Fitting an antibody to a basic patch on ribosomal protein eL31

A surface rich in arginine and lysine poses two chemical problems. Its positive charges need partners or access to water, while the hydrophobic groups between them need close, well-shaped cover. This site on large ribosomal subunit protein eL31, from an unclassified Candidatus Bathyarchaeota archaeon, presents both problems to an antibody Fv. Every structure and binding change here is a computer prediction, not a measurement.

Target sequence: MSGEETSEERVITINLKRIWEYSGRVRAPKAVRFVREQAARHLKTNPENVKIDEELNRYIWSRGLKHPPRKVRVKAERTEEDMYVLKLAG

Starting antibody: VH: QVQLVQSGAEVKKPGASVKVSCKAFGYTITDSFIHWVRQAPGQGLEWVGWIDVDLDLTNYAQKFQGRVTMTRDTSISTAYMELSRLRSDDTAVYYCARLNLDTGGLDIWGQGTMVTVSS VL: DIQMTQSPSSVSASVGDRVTIACRASESIDDDLNWYQQRPGKAPQLLIYAASKLQSGVPSRFSGSGSGTDFTLTINSLQPEDFATYYCQQYFTGSWTFGGGTKLEIK

A model of the two together, with the target as the first chain:
């Protein structure tokens, strides 16, 4: 338990400006994938080890295919060694 | 040659659950979202939800939240929709359909699965 | 949820006629509107996407127009295979909705 409890949760701000450069019909799917990839890079793990929770997915999709948020704050909660769940941060 | 083939008709009693399958042929199912749309007899189309087959993420219409579960098994190119606590007004044809990300439309549809809920 | 209202609910027409079907959204959906055709006993088929763009393989007698809240589907010179039910559908929000349908019947 010594150092691991202090590293189990991290808040990451992910700028989605680059996603808005894509055509409007595919922005939300690309935004979800970009959030997963950026979080994995920050957490020094593979994207396949990073799960998006239901609330975060709904937030990114809440304005349809074309209008994801311009940025999103996520909370990374460690579930196993090198494995994380991303939740929407308040 | 691209097609979606659904499981056969089901007859269920109120309170039961039904699980409908949707098997993809002629394309890689993980490249797509699968939507589920239902149609009660003599009525219009009603969106139930979608699954992002690659990421195993779902989004359900509010009306079905808590009663519907969408899953997939990529090893057999198949998506599933399970609807629980069935009522007589769940009687409908249930369609799966592929979202085409280039158009934003549902461009390939399954043949439909009739689910009848009666006592 | 965005409500999609189609009018008329049914229309009778003859082969060769021009028919216009309306779809109204309860709030602006830009051009995020699809049209589907459903023949009796068959699954729906995509006709028009992005309000006005023809899906591959759809005859040019079909056209769509509109943006914002008011949309139309026009069928020029009706053919026997066009007698079907037509649905509009918005994908502007994360909660997709269909119009109630317009049944096109032979007169």
């Amino acid at each position: 338990m010594s150092g691991e409890e202090t590293s189990e949760e991290r808040v990451i701000t992910i700028n989605l400006k680059r996603i808005w450069e894509y055509s409007g019909r595919v922005r939300a799917p690309k935004a979800v994938r970009f959030v997963r990839e950026q979080a994995a890079r920050h957490l020094k793990t593979n994207p396949e080890n990073v799960k998006i929770d239901e609330e975060l997915n709904r937030y990114i999709w809440s304005r349809g295919l074309k209008h994801p948020p311009r940025k999103v704050r996520v909370k990374a909660e460690r579930t196993e060694e090198d494995m994380y769940v991303l939740k929407l941060a308040g | 040659q691209v097609q979606l083939v659904q499981s056969g008709a089901e007859v269920k009693k109120p309170g039961a659950s039904v699980k409908v399958s949707c098997k993809a042929f002629g394309y890689t199912i993980t490249d797509s979202f699968i939507h589920w749309v239902r149609q009660a007899p003599g009525q219009g189309l009603e969106w139930v939800g979608w699954i992002d087959v690659d990421l195993d993420l779902t989004n359900y219409a509010q009306k079905f939240q808590g009663r519907v579960t969408m899953t997939r098994d990529t090893s057999i190119s198949t998506a599933y929709m399970e609807l629980s606590r069935l009522r007589s007004d769940d009687t409908a044809v249930y369609y799966c359909a592929r979202l085409n990300l280039d158009t934003g439309g549902l461009d390939i549809w399954g043949q439909g699965t009739m689910v009848t809920v009666s006592s | 949820d965005i409500q999609m209202t189609q009018s008329p609910s049914s229309v009778s027409a003859s082969v060769g006629d021009r028919v216009t079907i309306a779809c109204r959204a309860s709030e602006s959906i830009d051009d995020d509107l699809n049209w589907y055709q459903q023949r009796p006993g068959k699954a729906p088929q995509l006709l028009i996407y992005a309000a006005s763009k023809l899906q591959s393989g759809v005859p040019s007698r079909f056209s769509g127009s509109g943006s914002g809240t008011d949309f139309t589907l026009t069928i020029n010179s009706l053919q026997p295979e066009d007698f079907a039910t037509y649905y509009c559908q918005q994908y502007f929000t994360g909660s997709w909705t269909f119009g109630g349908g317009t049944k096109l019947e032979i007169k």

Numbering runs sequentially along each chain. Antibody residues are marked heavy or light, and all others belong to the target.

At the start, heavy Asp52 and Asp54 form salt bridges with target Arg33, while light Asp31 and Asp32 pair with target Lys66. Heavy Phe33 and Trp50 rest against target Trp61, and light Tyr91 covers target Leu65. Each candidate is built on the best design so far and compared with it.

What do light p.Asp30Gln, p.Asp32Tyr and p.Phe92Gln do to the strength of the complex?

Prediction: They weaken it greatly. In CDR-L1, light Asp32 originally pairs with target Lys66, whereas light Asp30 and, in CDR-L3, light Phe92 only graze the same target loop. The candidate has no reliable binding geometry. Losing the salt bridge is a plausible cause, though the three substitutions cannot be separated.

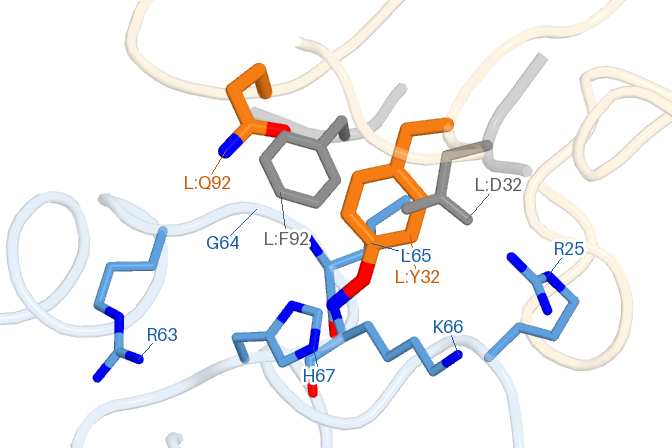
Light p.Asp32Tyr and p.Phe92Gln near target Arg63, Lys66 and His67, with old side chains gray, new ones orange and target residues blue. Each close-up shows one of several predicted models, with close polar atoms joined by dashes; the discussion ignores those that don't recur across predictions.

Does light p.Gly94Trp help, hurt or make no difference?

Prediction: It makes little difference. This CDR-L3 glycine skims the target from Trp61 to Gly64, and the tryptophan lies against target Arg58, Trp61 and Ser62. Elsewhere, heavy Leu55 gains contact with target Val32, while heavy Asp102 loses a backbone hydrogen bond to target Arg25. The gains and losses may cancel, and the substitution is not kept.

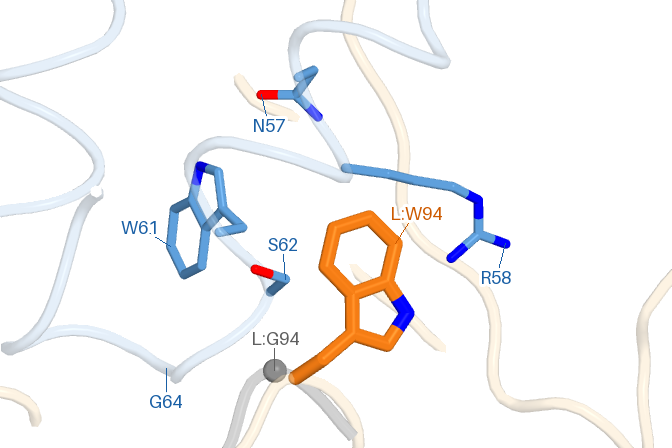
Light p.Gly94Trp beside target Arg58, Trp61 and Ser62.

If I introduce heavy p.Leu57Arg, does binding go down?

Prediction: Yes, it drops sharply. The CDR-H2 leucine nestles against target Ile52 and Asn57, and with arginine there the complex cannot be placed with confidence. A long, charged side chain probably suits this uncharged patch poorly, especially on an already basic target.

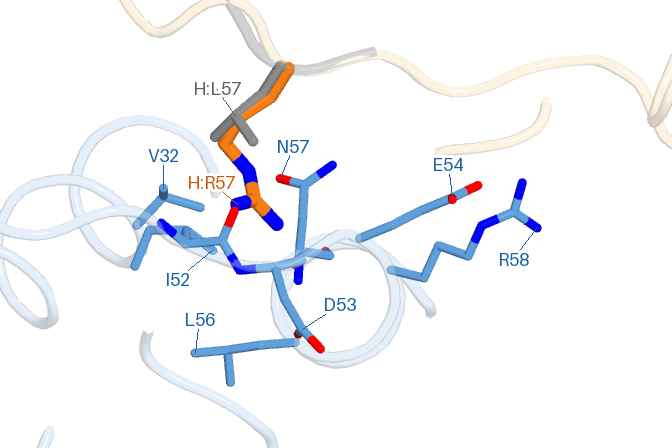
Heavy p.Leu57Arg laid onto the earlier design's pose, near target Ile52, Asn57 and Arg58.

What does heavy p.Leu55Asn, with light p.Tyr91Asp and p.Gly94Ser, do to the complex?

Prediction: It makes it much weaker. Heavy Leu55 in CDR-H2 lies along target Arg33 and Arg36, light Tyr91 in CDR-L3 covers target Leu65, and light Gly94 makes only glancing contact. No dependable arrangement emerges afterward. Replacing two packing side chains with polar ones may strip away useful hydrophobic cover.

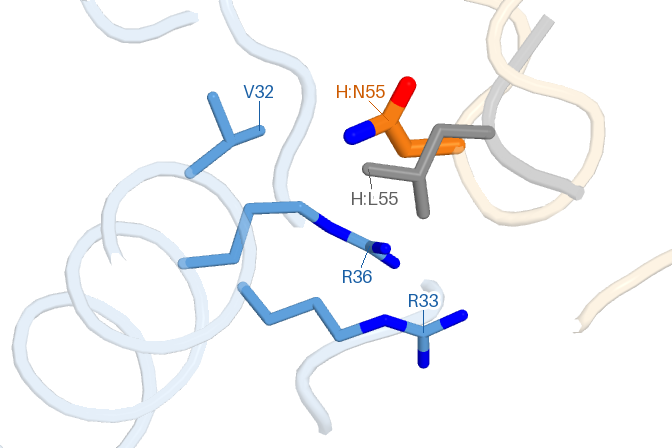
Heavy p.Leu55Asn beside target Val32, Arg33 and Arg36.

Are heavy p.Leu57Gly, heavy p.Leu101Phe and light p.Phe92Glu together helpful, harmful or neutral?

Prediction: Very harmful. Glycine removes the side chain that meets target Ile52 and Asn57, phenylalanine enlarges the CDR-H3 residue on target Pro29, and glutamate adds charge at a marginal contact. The new contacts are uncertain, so lost packing and crowding both remain possible explanations.

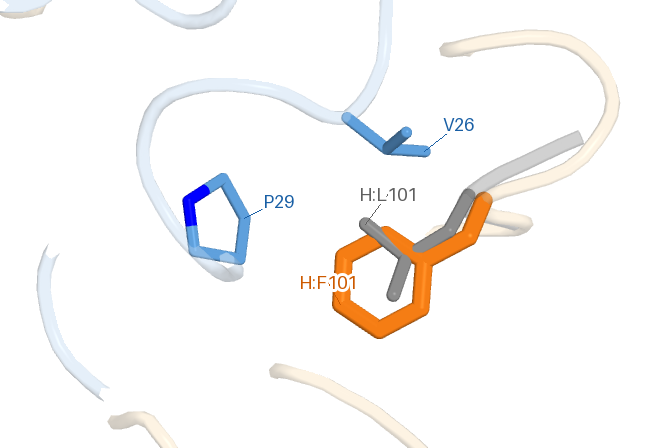
Heavy p.Leu101Phe laid onto the earlier design's pose, near target Val26 and Pro29.

If I introduce light p.Asp30Trp, does binding fall?

Prediction: Yes, it falls. The aspartate only brushes target His67, and tryptophan finds no lasting partner. Heavy Asp102 loses its hydrogen bond to target Arg25, but that also happens with the neutral light p.Gly94Trp. The contacts do not explain the decline, although negative charge here may attract the basic target from a distance.

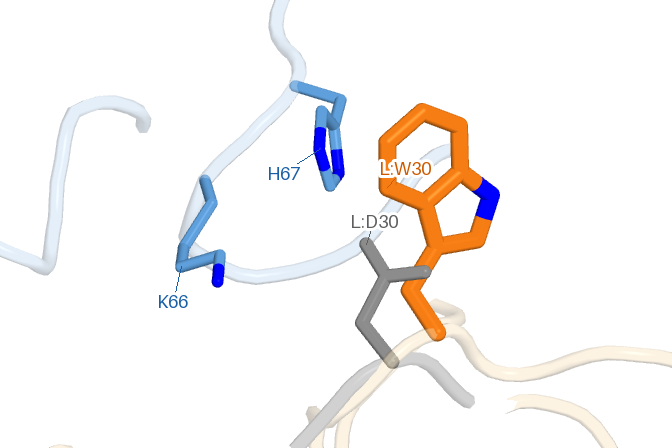
Light p.Asp30Trp near target Lys66 and His67.

How do heavy p.Leu57Thr, heavy p.Gly104Glu and light p.Gly94Val change the strength of the complex?

Prediction: They weaken it severely. Threonine offers less hydrocarbon than leucine to target Ile52. Both glycines gain side chains where contact was faint, the heavy one in CDR-H3 near target Arg25 and the light one near target Trp61. With three substitutions and no trustworthy geometry, none can be singled out.

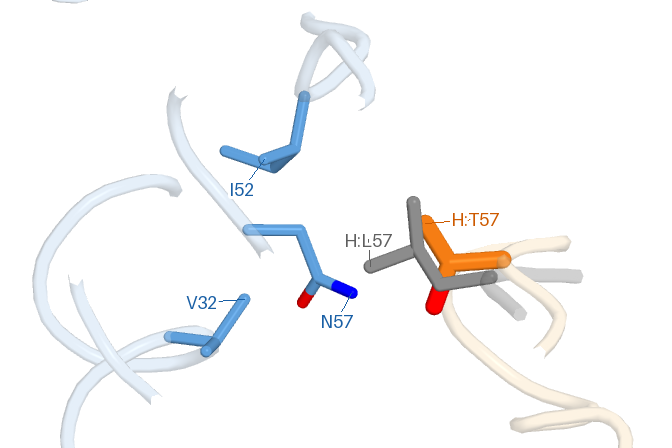
Heavy p.Leu57Thr beside target Val32, Ile52 and Asn57.

Does heavy p.Asp52Pro help, hurt or leave binding alone?

Prediction: It hurts. This CDR-H2 position gives up its salt bridge to target Arg33, and proline makes no consistent contact. Hydrogen bonds shift elsewhere: heavy Asp54, Leu101 and Asp102 gain them with target Arg36, Val26 and Tyr22 respectively, while heavy Thr58 and Asp102 lose theirs to target Asn57 and Arg25. The new bonds apparently cannot repay the lost charge pair or proline's constraint on the backbone.

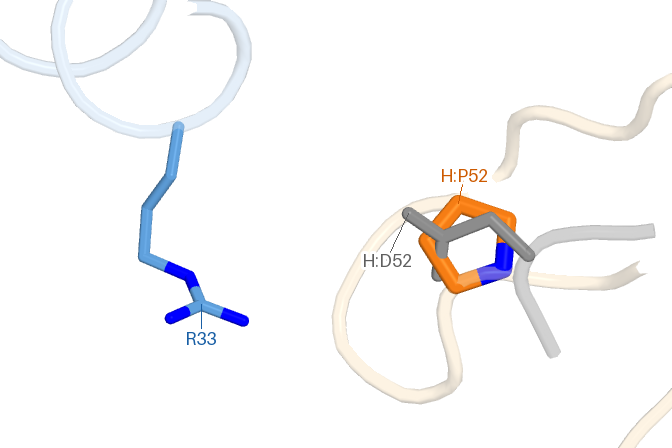
Heavy p.Asp52Pro beside target Arg33.

If I introduce light p.Asp30Glu, p.Asp32Lys and p.Trp96Ser, does binding go down?

Prediction: Yes, steeply. Light position 30 keeps its charge, and light position 96 in CDR-L3 loses a ring that just reaches target Leu65. At light position 32, a positive charge replaces the partner of target Lys66. Repulsion is a reasonable suspect, but no convincing bound structure is available to check it.

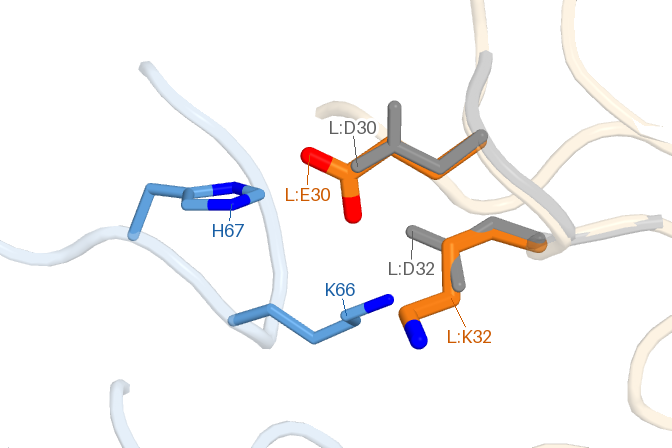
Light p.Asp32Lys and p.Asp30Glu laid onto the earlier design's pose, near target Lys66 and His67.

What do heavy p.Trp50Val, p.Leu55Phe and p.Leu101Phe do to the complex?

Prediction: They leave it far weaker. Valine removes the broad CDR-H2 ring against target Trp61, while phenylalanines replace the leucines on target Arg33, Arg36 and Pro29. The resulting placement is uncertain. All three positions stay hydrophobic, which suggests that shape matters too.

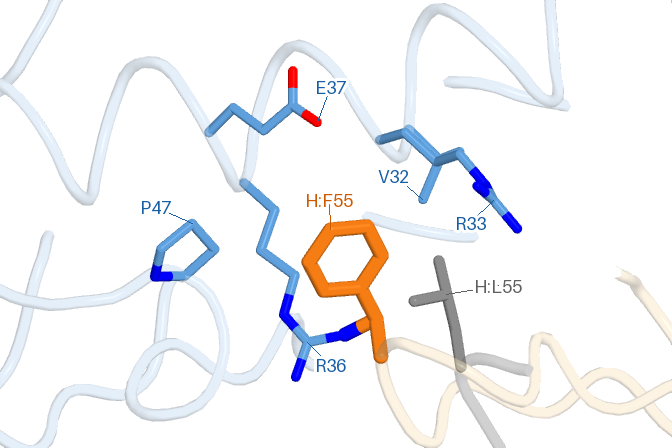
Heavy p.Leu55Phe near target Val32, Arg33 and Arg36.

Is heavy p.Phe33Leu, with light p.Phe92Tyr and p.Thr93Gly, helpful, harmful or neutral?

Prediction: Helpful, and this candidate replaces the starting antibody as the best design so far. Heavy Leu33 in CDR-H1 keeps the contacts with target Pro29 and Trp61. Light Tyr92 settles against target His67, which phenylalanine only grazed, while light Gly93, like the threonine, makes little contact.

Elsewhere, light Asp31 and Asp32 gain salt bridges to target Arg25, which loses both its hydrogen bond with heavy Asp102 and its unfavorable proximity to light Lys53. Heavy Leu55 also reaches target Val32. Better charge pairing may explain the gain, but the credit belongs to the three substitutions as a set.

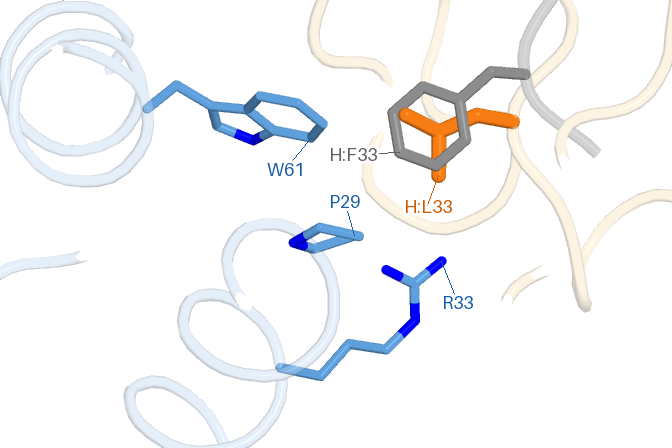
Heavy p.Phe33Leu beside target Pro29, Arg33 and Trp61.

If I now add heavy p.Leu57Arg with light p.Asp31Asn and p.Gly94Lys, does binding drop?

Prediction: Yes, by a wide margin. Asparagine removes the charge that pairs with target Arg25 and Lys66, lysine adds positive charge near target Trp61 and Gly64, and arginine again replaces the leucine on target Ile52. No clear binding mode results. The arginine was very damaging alone, and the other two may compound it.

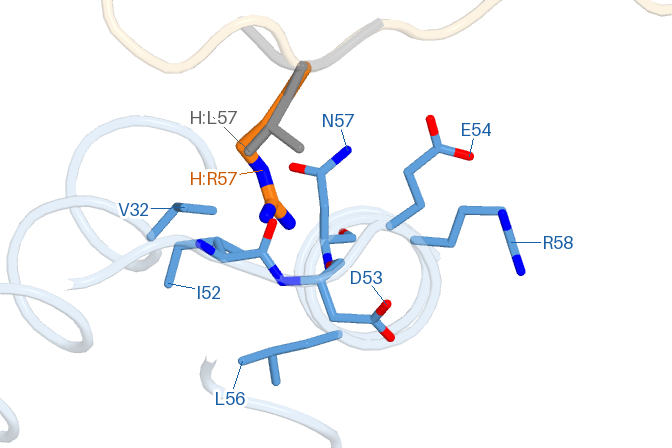
Heavy p.Leu57Arg laid onto the earlier design's pose, near target Val32, Ile52 and Asn57.

What does heavy p.Gly104Glu do to the strength of the complex?

Prediction: It strengthens it, and the substitution is carried forward. Where glycine hardly reached target Val26 and Leu65, glutamate lies against target Arg25 and Leu65 and forms a salt bridge with the arginine.

There are costs: light Lys53 is again close to target Arg25, and heavy Leu33, heavy Leu101 and light Ala50 lose packing against target Pro29, Val26 and Arg25 respectively. The new contacts appear to outweigh these. The earlier candidate containing this glutamate probably suffered from its accompanying substitutions or its different background.

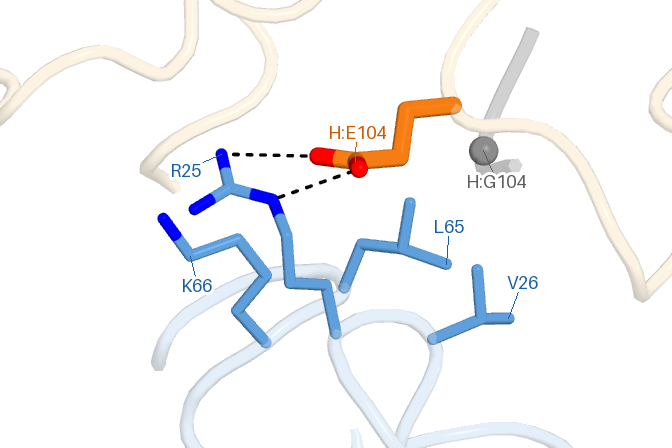
Heavy p.Gly104Glu beside target Arg25, Val26 and Leu65.

Do heavy p.Leu57Thr, light p.Tyr92Ile and light p.Gly93Tyr help, hurt or change nothing?

Prediction: They hurt badly. Heavy Thr57 still meets target Asn57 but loses target Ile52. Light Ile92 keeps a backbone hydrogen bond with target Gly64 but gives up the ring's contact with target His67. Light Tyr93 gains packing against target Arg63, while heavy Glu104 leaves target Leu65. The added contact seems a poor trade for the lost ones.

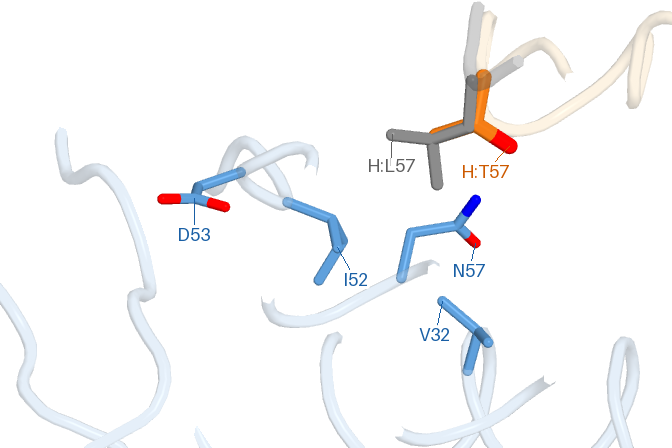
Heavy p.Leu57Thr near target Ile52, Asp53 and Asn57.

If I introduce heavy p.Leu57Tyr, heavy p.Glu104Asp and light p.Asp30Gln, does binding go down?

Prediction: Yes, it drops heavily. Tyrosine brings a larger ring to target Ile52 and Asn57, aspartate shortens the reach toward target Arg25 and Leu65, and glutamine removes a charge near target His67. Any could contribute, and the geometry is too uncertain to say which.

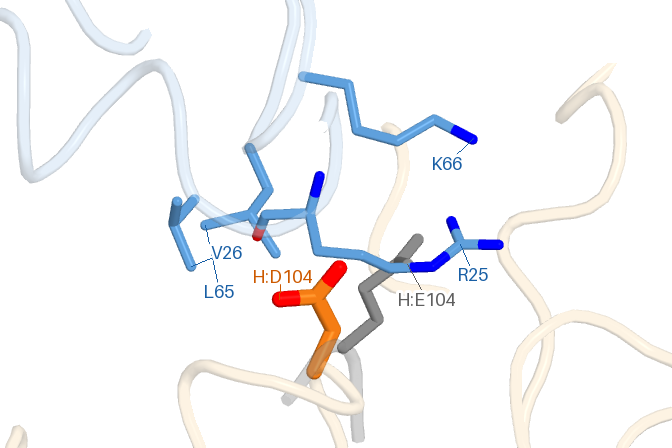
Heavy p.Glu104Asp near target Arg25, Leu65 and Lys66.

The best design overall carries heavy p.Phe33Leu and p.Gly104Glu with light p.Phe92Tyr and p.Thr93Gly. Its interface is confidently modelled, and its predicted binding is far better than that of the starting antibody.

Final antibody: VH: QVQLVQSGAEVKKPGASVKVSCKAFGYTITDSLIHWVRQAPGQGLEWVGWIDVDLDLTNYAQKFQGRVTMTRDTSISTAYMELSRLRSDDTAVYYCARLNLDTEGLDIWGQGTMVTVSS VL: DIQMTQSPSSVSASVGDRVTIACRASESIDDDLNWYQQRPGKAPQLLIYAASKLQSGVPSRFSGSGSGTDFTLTINSLQPEDFATYYCQQYYGGSWTFGGGTKLEIK

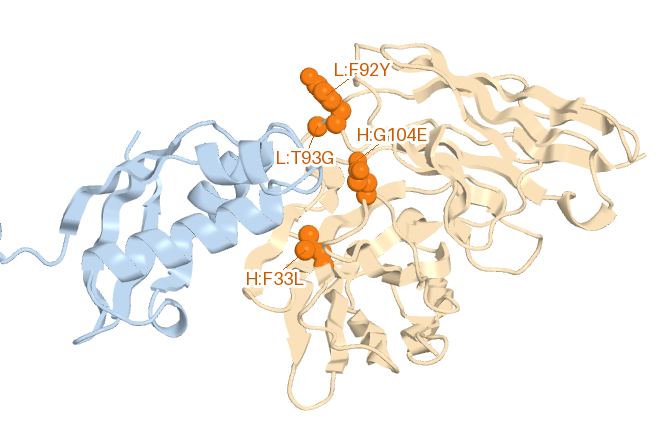
The whole final complex, with the target pale blue, the antibody pale orange and side chains that differ from the start as orange spheres.

For this target, the predictions favor acidic side chains that reach its positive charges: heavy Asp52 and Asp54 at target Arg33, light Asp31 and Asp32 at target Lys66, and heavy Glu104 with light Asp31 at target Arg25. Between these, they favor fitted hydrophobic cover: heavy Leu57 on target Ile52, heavy Leu33 and Trp50 on target Trp61, heavy Leu55 along target Val32, Arg33 and Arg36, and heavy Leu101 on target Pro29. Aromatic light Tyr91 and Tyr92 cover target Leu65 and His67.

The predictions argue against removing or reversing those negative charges, and against adding bulk merely to make more contact. They also favor leaving leucine at heavy position 57, since every candidate that replaces it fares far worse, although only arginine is tested there alone.